Engineer: The target is the transcription antitermination factor NusB from Mycoplasma suis: MNIESESSNRFTRLQKRIHICEAIYSDLIWSELNESRKIGEVGKNFWSDFEWRIFKKYIKNKDSFIEQINNLLRDDWDVGRLNLSILAILLEAFSEYSVYKTTPAVLIQQSVQIAKDYGEDEYKLVHAVIDNYIKKLQIQEREED

The starting minibinder is: MVSKEELIKFFEKYIERIEKRNDLTPEQKALAIAYLDILLGLLKSGREPEMSKERAREIDEAIEEYMENPDKAAEKLKDLVKEEIKKNQ

All structures and binding outcomes here are computed, not measured.

What does Gly41→Glu + Gln89→Glu do to the binder?

Analyst: It brings a large predicted loss, with no reliable binding arrangement. Gly41 lies close to target Ile29, Trp30 and Leu33, while the terminal Gln89 hydrogen-bonds to target Ser85, Glu120 and the Tyr118 backbone. A charge beside that hydrophobic patch or repulsion from Glu120 could be responsible.

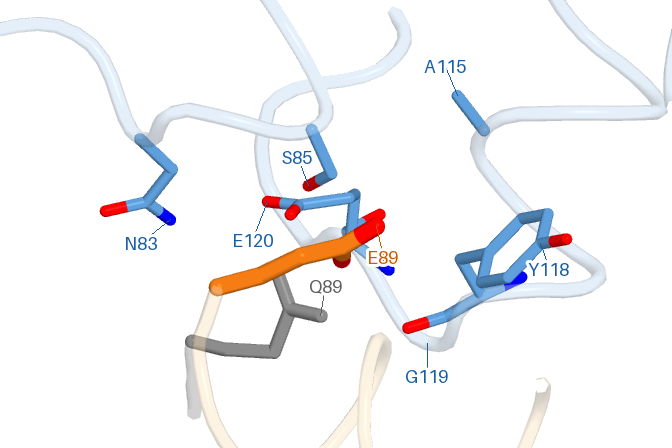
Gln89→Glu, laid onto the earlier pose near target Ser85, Tyr118 and Glu120, with the old side chain gray, the new one orange and target residues blue. Only one of the repeated predictions is pictured each time, with dashes for its possible hydrogen bonds; a bond that most other predictions lack is treated as absent in the text.

Engineer: And Ile85→Leu + Gln89→Met?

Analyst: The modelled interaction gets much weaker, and the binder's placement becomes uncertain. Ile85 in helix 4 rests against target Tyr25 and Tyr118. Leucine changes that shape, and methionine lacks glutamine's hydrogen-bonding amide, but their effects cannot be separated.

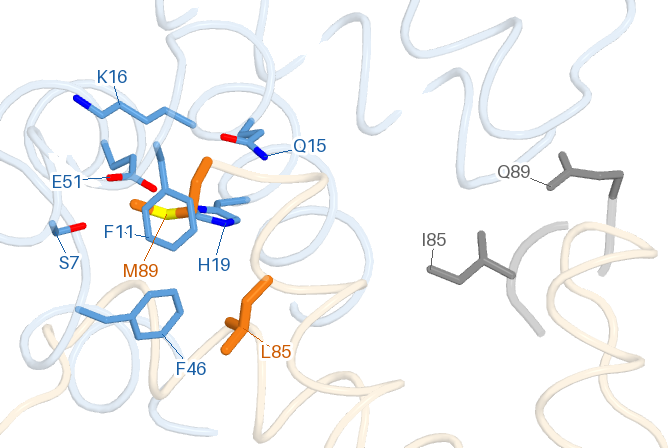
Ile85→Leu + Gln89→Met, laid onto the earlier pose, with target Phe11, Gln15, His19 and Phe46.

Engineer: How does Asp37→Pro fare?

Analyst: It is predicted to be very harmful, leaving no dependable pose. Asp37 in helix 2 forms a salt bridge with target Arg37 and a backbone hydrogen bond to target Trp30. Proline removes the charge and probably distorts the helix.

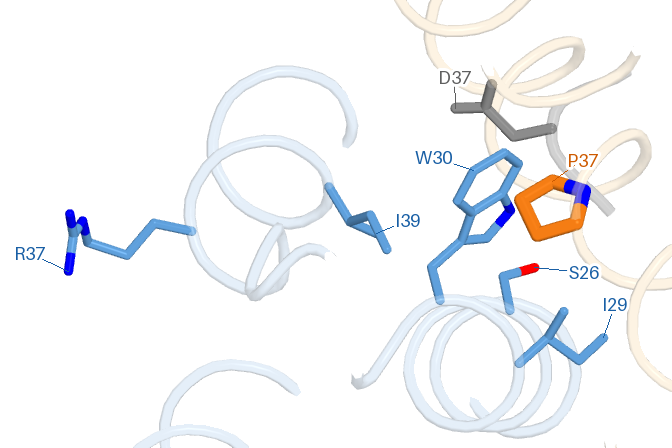
Asp37→Pro beside target Trp30 and Arg37.

Engineer: What about Ile38→Leu, next door?

Analyst: That is a predicted gain, and the variant becomes the reference. Isoleucine touches target Glu22 and Tyr25, whereas leucine meets Tyr25 and Ser26. Branching farther from the backbone may suit both the helix and this surface, even though binder Glu27 and Gln89 lose some contact.

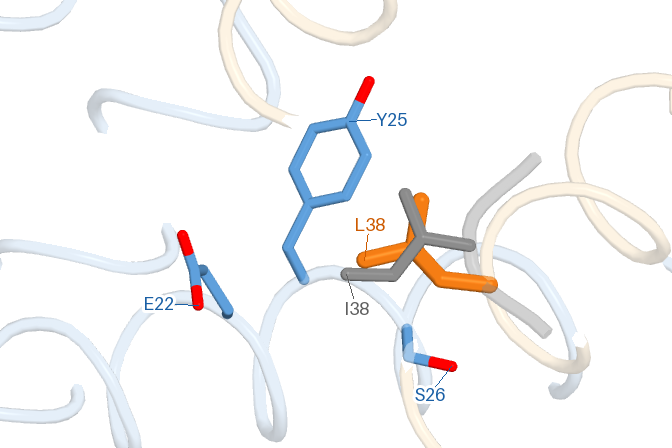
Ile38→Leu with target Glu22, Tyr25 and Ser26.

Engineer: What happens with Leu40→Asp?

Analyst: The modelled interaction weakens sharply, and no trustworthy pose emerges. Leu40 in helix 2 leans on target Trp30, and a short, charged side chain presumably covers that ring poorly.

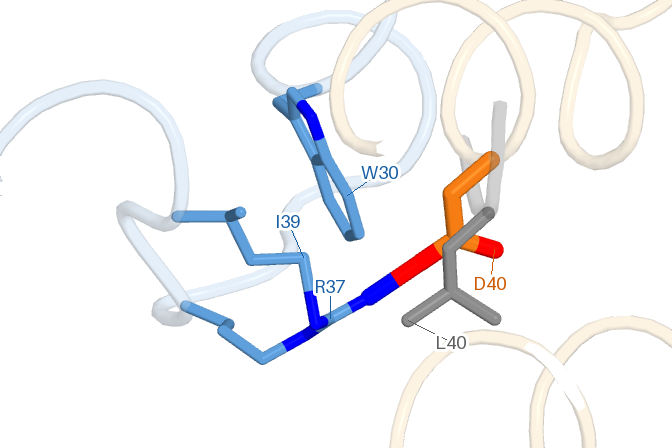
Leu40→Asp near target Trp30 and Arg37.

Engineer: And Asp71→Ser, in helix 4?

Analyst: A large loss is predicted. In the reference, Asp71 forms a salt bridge with target Arg10, while serine makes no lasting contact. The missing charge pair is the likely cause.

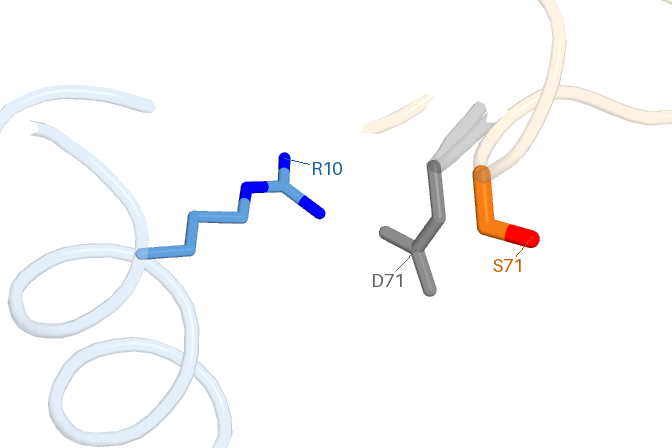
Asp71→Ser beside target Arg10.

Engineer: What does Leu31→Tyr do in helix 2?

Analyst: It is predicted to be harmful. Both side chains touch target Phe46, and binder Glu27 and Ala34 gain contact with that ring too, so the contacts leave the loss unexplained.

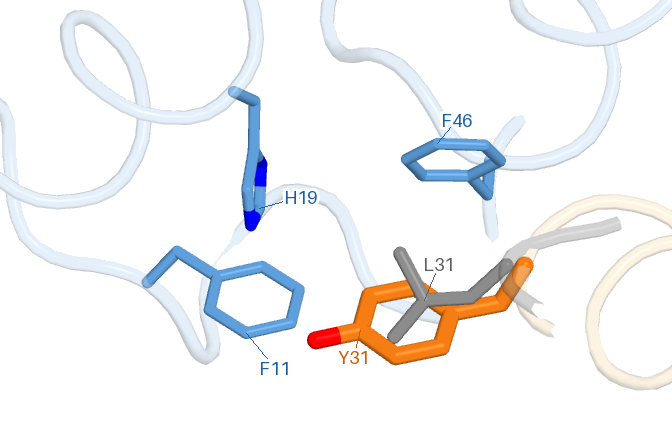
Leu31→Tyr with target Phe11, His19 and Phe46.

Engineer: How about Leu39→Phe + Lys78→Gln?

Analyst: The modelled interaction gets stronger, and both substitutions enter the reference. Position 39 has no consistent target contact either way. At 78, lysine's hydrogen bond to target His19 gives way to glutamine lying against Ile18. Binder Asp71, Ala74 and Val81 also gain packing with target Arg10, Phe11 and Glu22, respectively. Helix 4 may sit more snugly, but neither substitution can take sole credit.

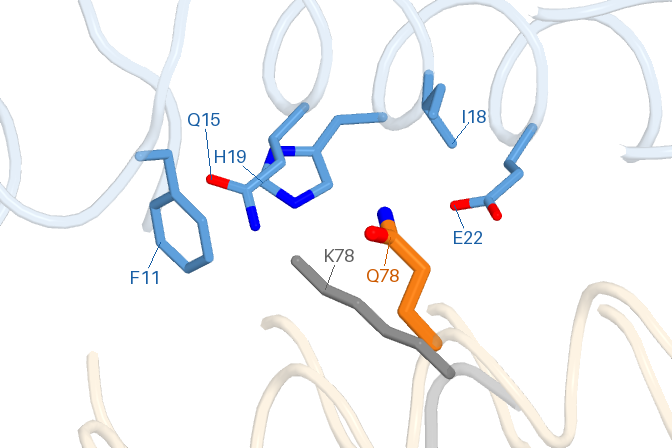
Lys78→Gln with target Gln15, Ile18 and His19.

Engineer: What comes of Ala74→Phe?

Analyst: The result is a large predicted loss. Alanine already touches target Phe11. Phenylalanine also reaches His19, but binder Gln78 loses target Ile18 and binder Leu38 loses target Glu22, which it touches in this reference. The ring may wedge the surfaces apart.

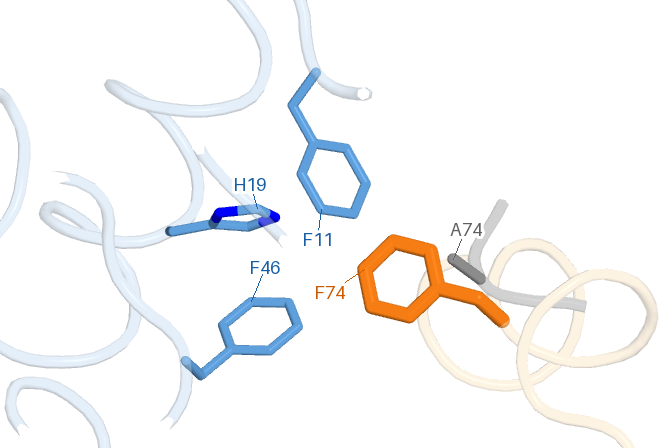
Ala74→Phe near target Phe11 and His19.

Engineer: And Leu31→Tyr on the current reference?

Analyst: The modelled interaction gets weaker here too. Tyrosine trades leucine's contact with target Phe46 for Trp47. Binder Tyr66 and Pro70 gain target Phe11, but helix 2 loses contacts with target Asn45 and Val42. Accommodating the rigid ring may disturb that helix's fit.

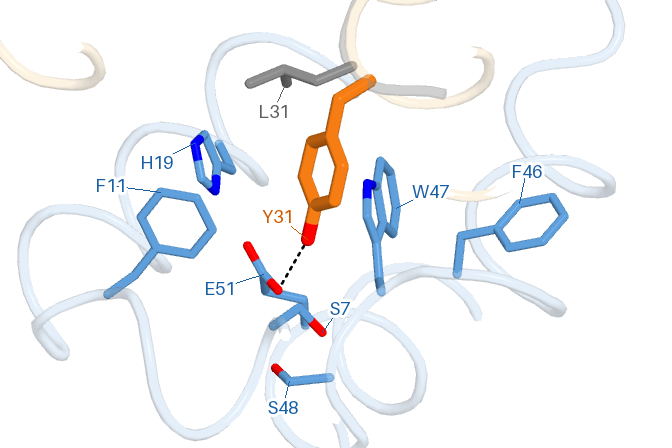
Leu31→Tyr with target Phe11, Phe46 and Trp47.

Engineer: What about reversing a charge with Glu27→Arg?

Analyst: That is a predicted loss. In this reference, Glu27 only grazes target Ser7, Arg10, Asn45 and Phe46. Arginine hydrogen-bonds to Ser7 and lies against Phe46, but binder Leu38 loses target Glu22. A positive charge near Arg10 may also be unfavorable.

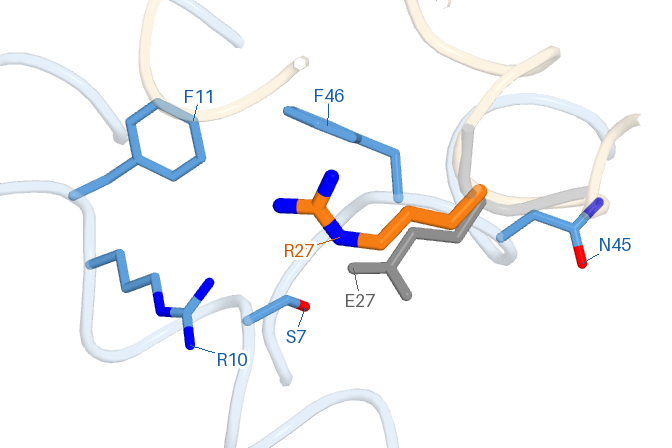
Glu27→Arg near target Ser7, Arg10 and Phe46.

Engineer: How does Leu38→Ile + Leu42→Ile do?

Analyst: The pair is predicted to be very harmful. Position 38 keeps its partners, but 42 retains only target Tyr25 and loses Ile29. Other helix 2 contacts with target Asn45, Val42 and Trp30 disappear. Branching near the backbone may suit this stretch poorly, consistent with the earlier preference for leucine at 38, though the role of 42 is not isolated.

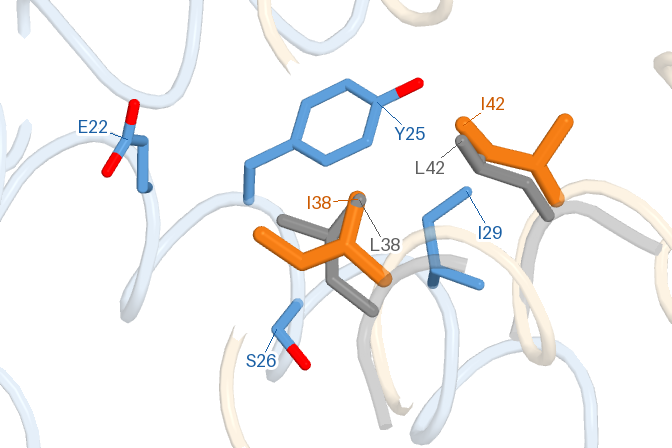
Leu38→Ile + Leu42→Ile with target Glu22, Tyr25, Ser26 and Ile29.

Engineer: And Gln78→Tyr?

Analyst: The modelled interaction becomes far weaker. Glutamine rests against target Ile18, whereas tyrosine finds no stable partner. The binder shifts, losing helix 2 contacts with target Asn45 and Phe46. A site that accepts flexible lysine or glutamine may lack room for a ring.

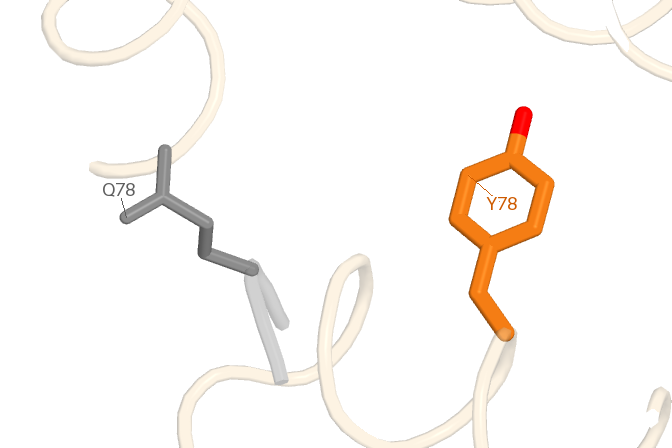
Gln78→Tyr, with the old binder laid onto the new pose and no target residue near enough to draw.

Engineer: What does Leu31→Met give?

Analyst: It is predicted to be helpful and joins the reference. Methionine keeps leucine's contact with target Phe46. Binder Glu27 and Ala34 gain that ring, and binder Tyr66 gains target Phe11, though Pro26, Ala30 and Asp37 lose contacts. Tyrosine brought similar gains, so these alone do not explain the result. A flexible, unbranched chain may simply fit better.

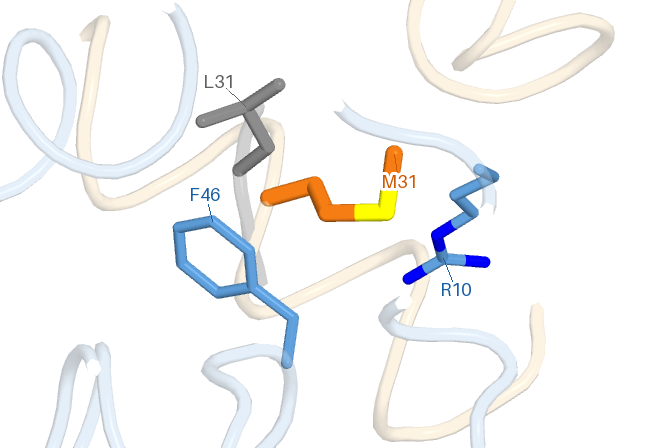
Leu31→Met with target Arg10 and Phe46.

Engineer: What about Leu42→Phe + Ser45→His, in helix 2?

Analyst: Together they give a large predicted loss. Phenylalanine keeps target Tyr25 and Ile29, while histidine exchanges serine's contact with target Leu33 for Ile29 and a hydrogen bond to Glu32. Binder Ile33, Leu38 and Arg47 lose packing. Crowding is plausible, but either ring could be responsible.

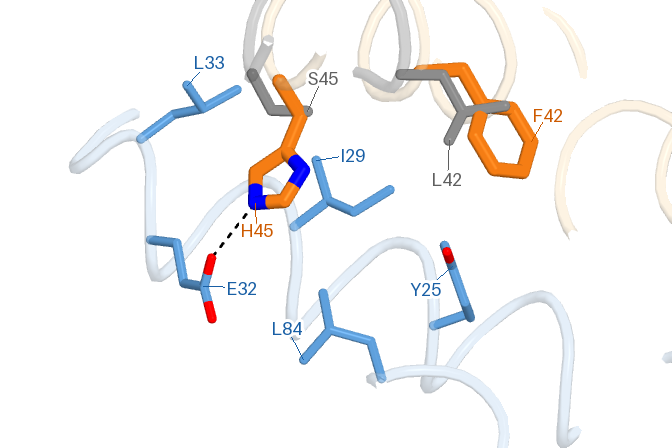
Leu42→Phe + Ser45→His with target Tyr25, Ile29, Glu32 and Leu33.

Engineer: And Tyr35→Leu?

Analyst: The modelled interaction gets much weaker. Tyr35 lies against target Glu22 and hydrogen-bonds to it, while leucine makes no sustained contact. Its helix 2 neighbors Ile33, Ala34 and Leu38 lose contacts too, suggesting that tyrosine's reach and hydroxyl help anchor the helix.

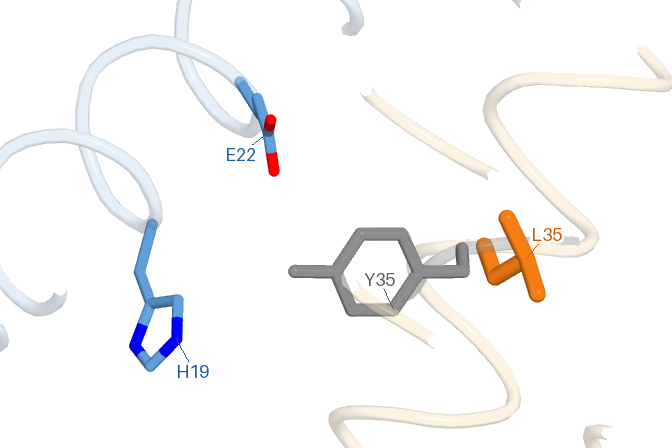
Tyr35→Leu near target His19 and Glu22.

Engineer: Which design is best overall?

Analyst: The one carrying Leu31→Met + Ile38→Leu + Leu39→Phe + Lys78→Gln, a large predicted gain over the start, with a confidently modelled interface. Its sequence is: MVSKEELIKFFEKYIERIEKRNDLTPEQKAMAIAYLDLFLGLLKSGREPEMSKERAREIDEAIEEYMENPDKAAEKLQDLVKEEIKKNQ

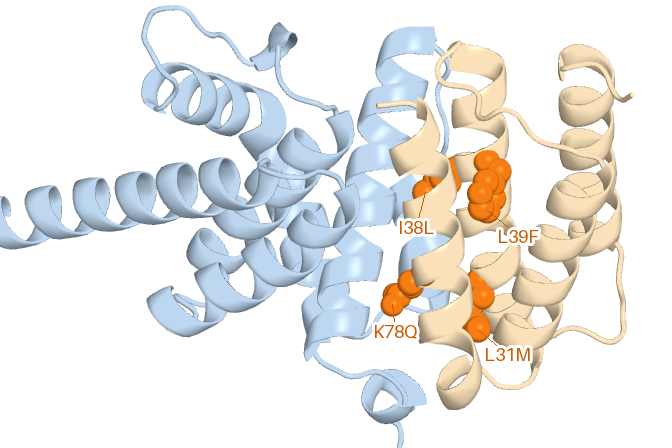
The final complex, with the target pale blue, the binder pale orange and side chains that differ from the start as orange spheres.

Engineer: So what does this target want from a binder?

Analyst: The predictions favor an interface carried mainly by binder helices 2 and 4. On helix 2, they favor flexible Met31 against target Phe46, Leu38 and Leu42 around target Tyr25, and hydrophobic Leu40 over target Trp30. Tyr35 supplies a hydrogen bond to target Glu22, and acidic Glu27 and Asp37 pair with target Arg10 and Arg37.

On helix 4, they favor acidic Asp71 near target Arg10, small Ala74 against target Phe11, and Gln78 among target Gln15, Ile18 and His19. Ile85 beside target Tyr25 and Tyr118, and the hydrogen-bonding Gln89, are reasonable to keep, although they change only in paired substitutions.

The predictions disfavor aromatic rings at binder positions 31, 74 and 78, proline at 37, aspartate at 40, arginine at 27, and losing the polar groups at 35 or 71. Added contacts often accompany a predicted loss, so the fit of both helices appears to matter more than any single new contact.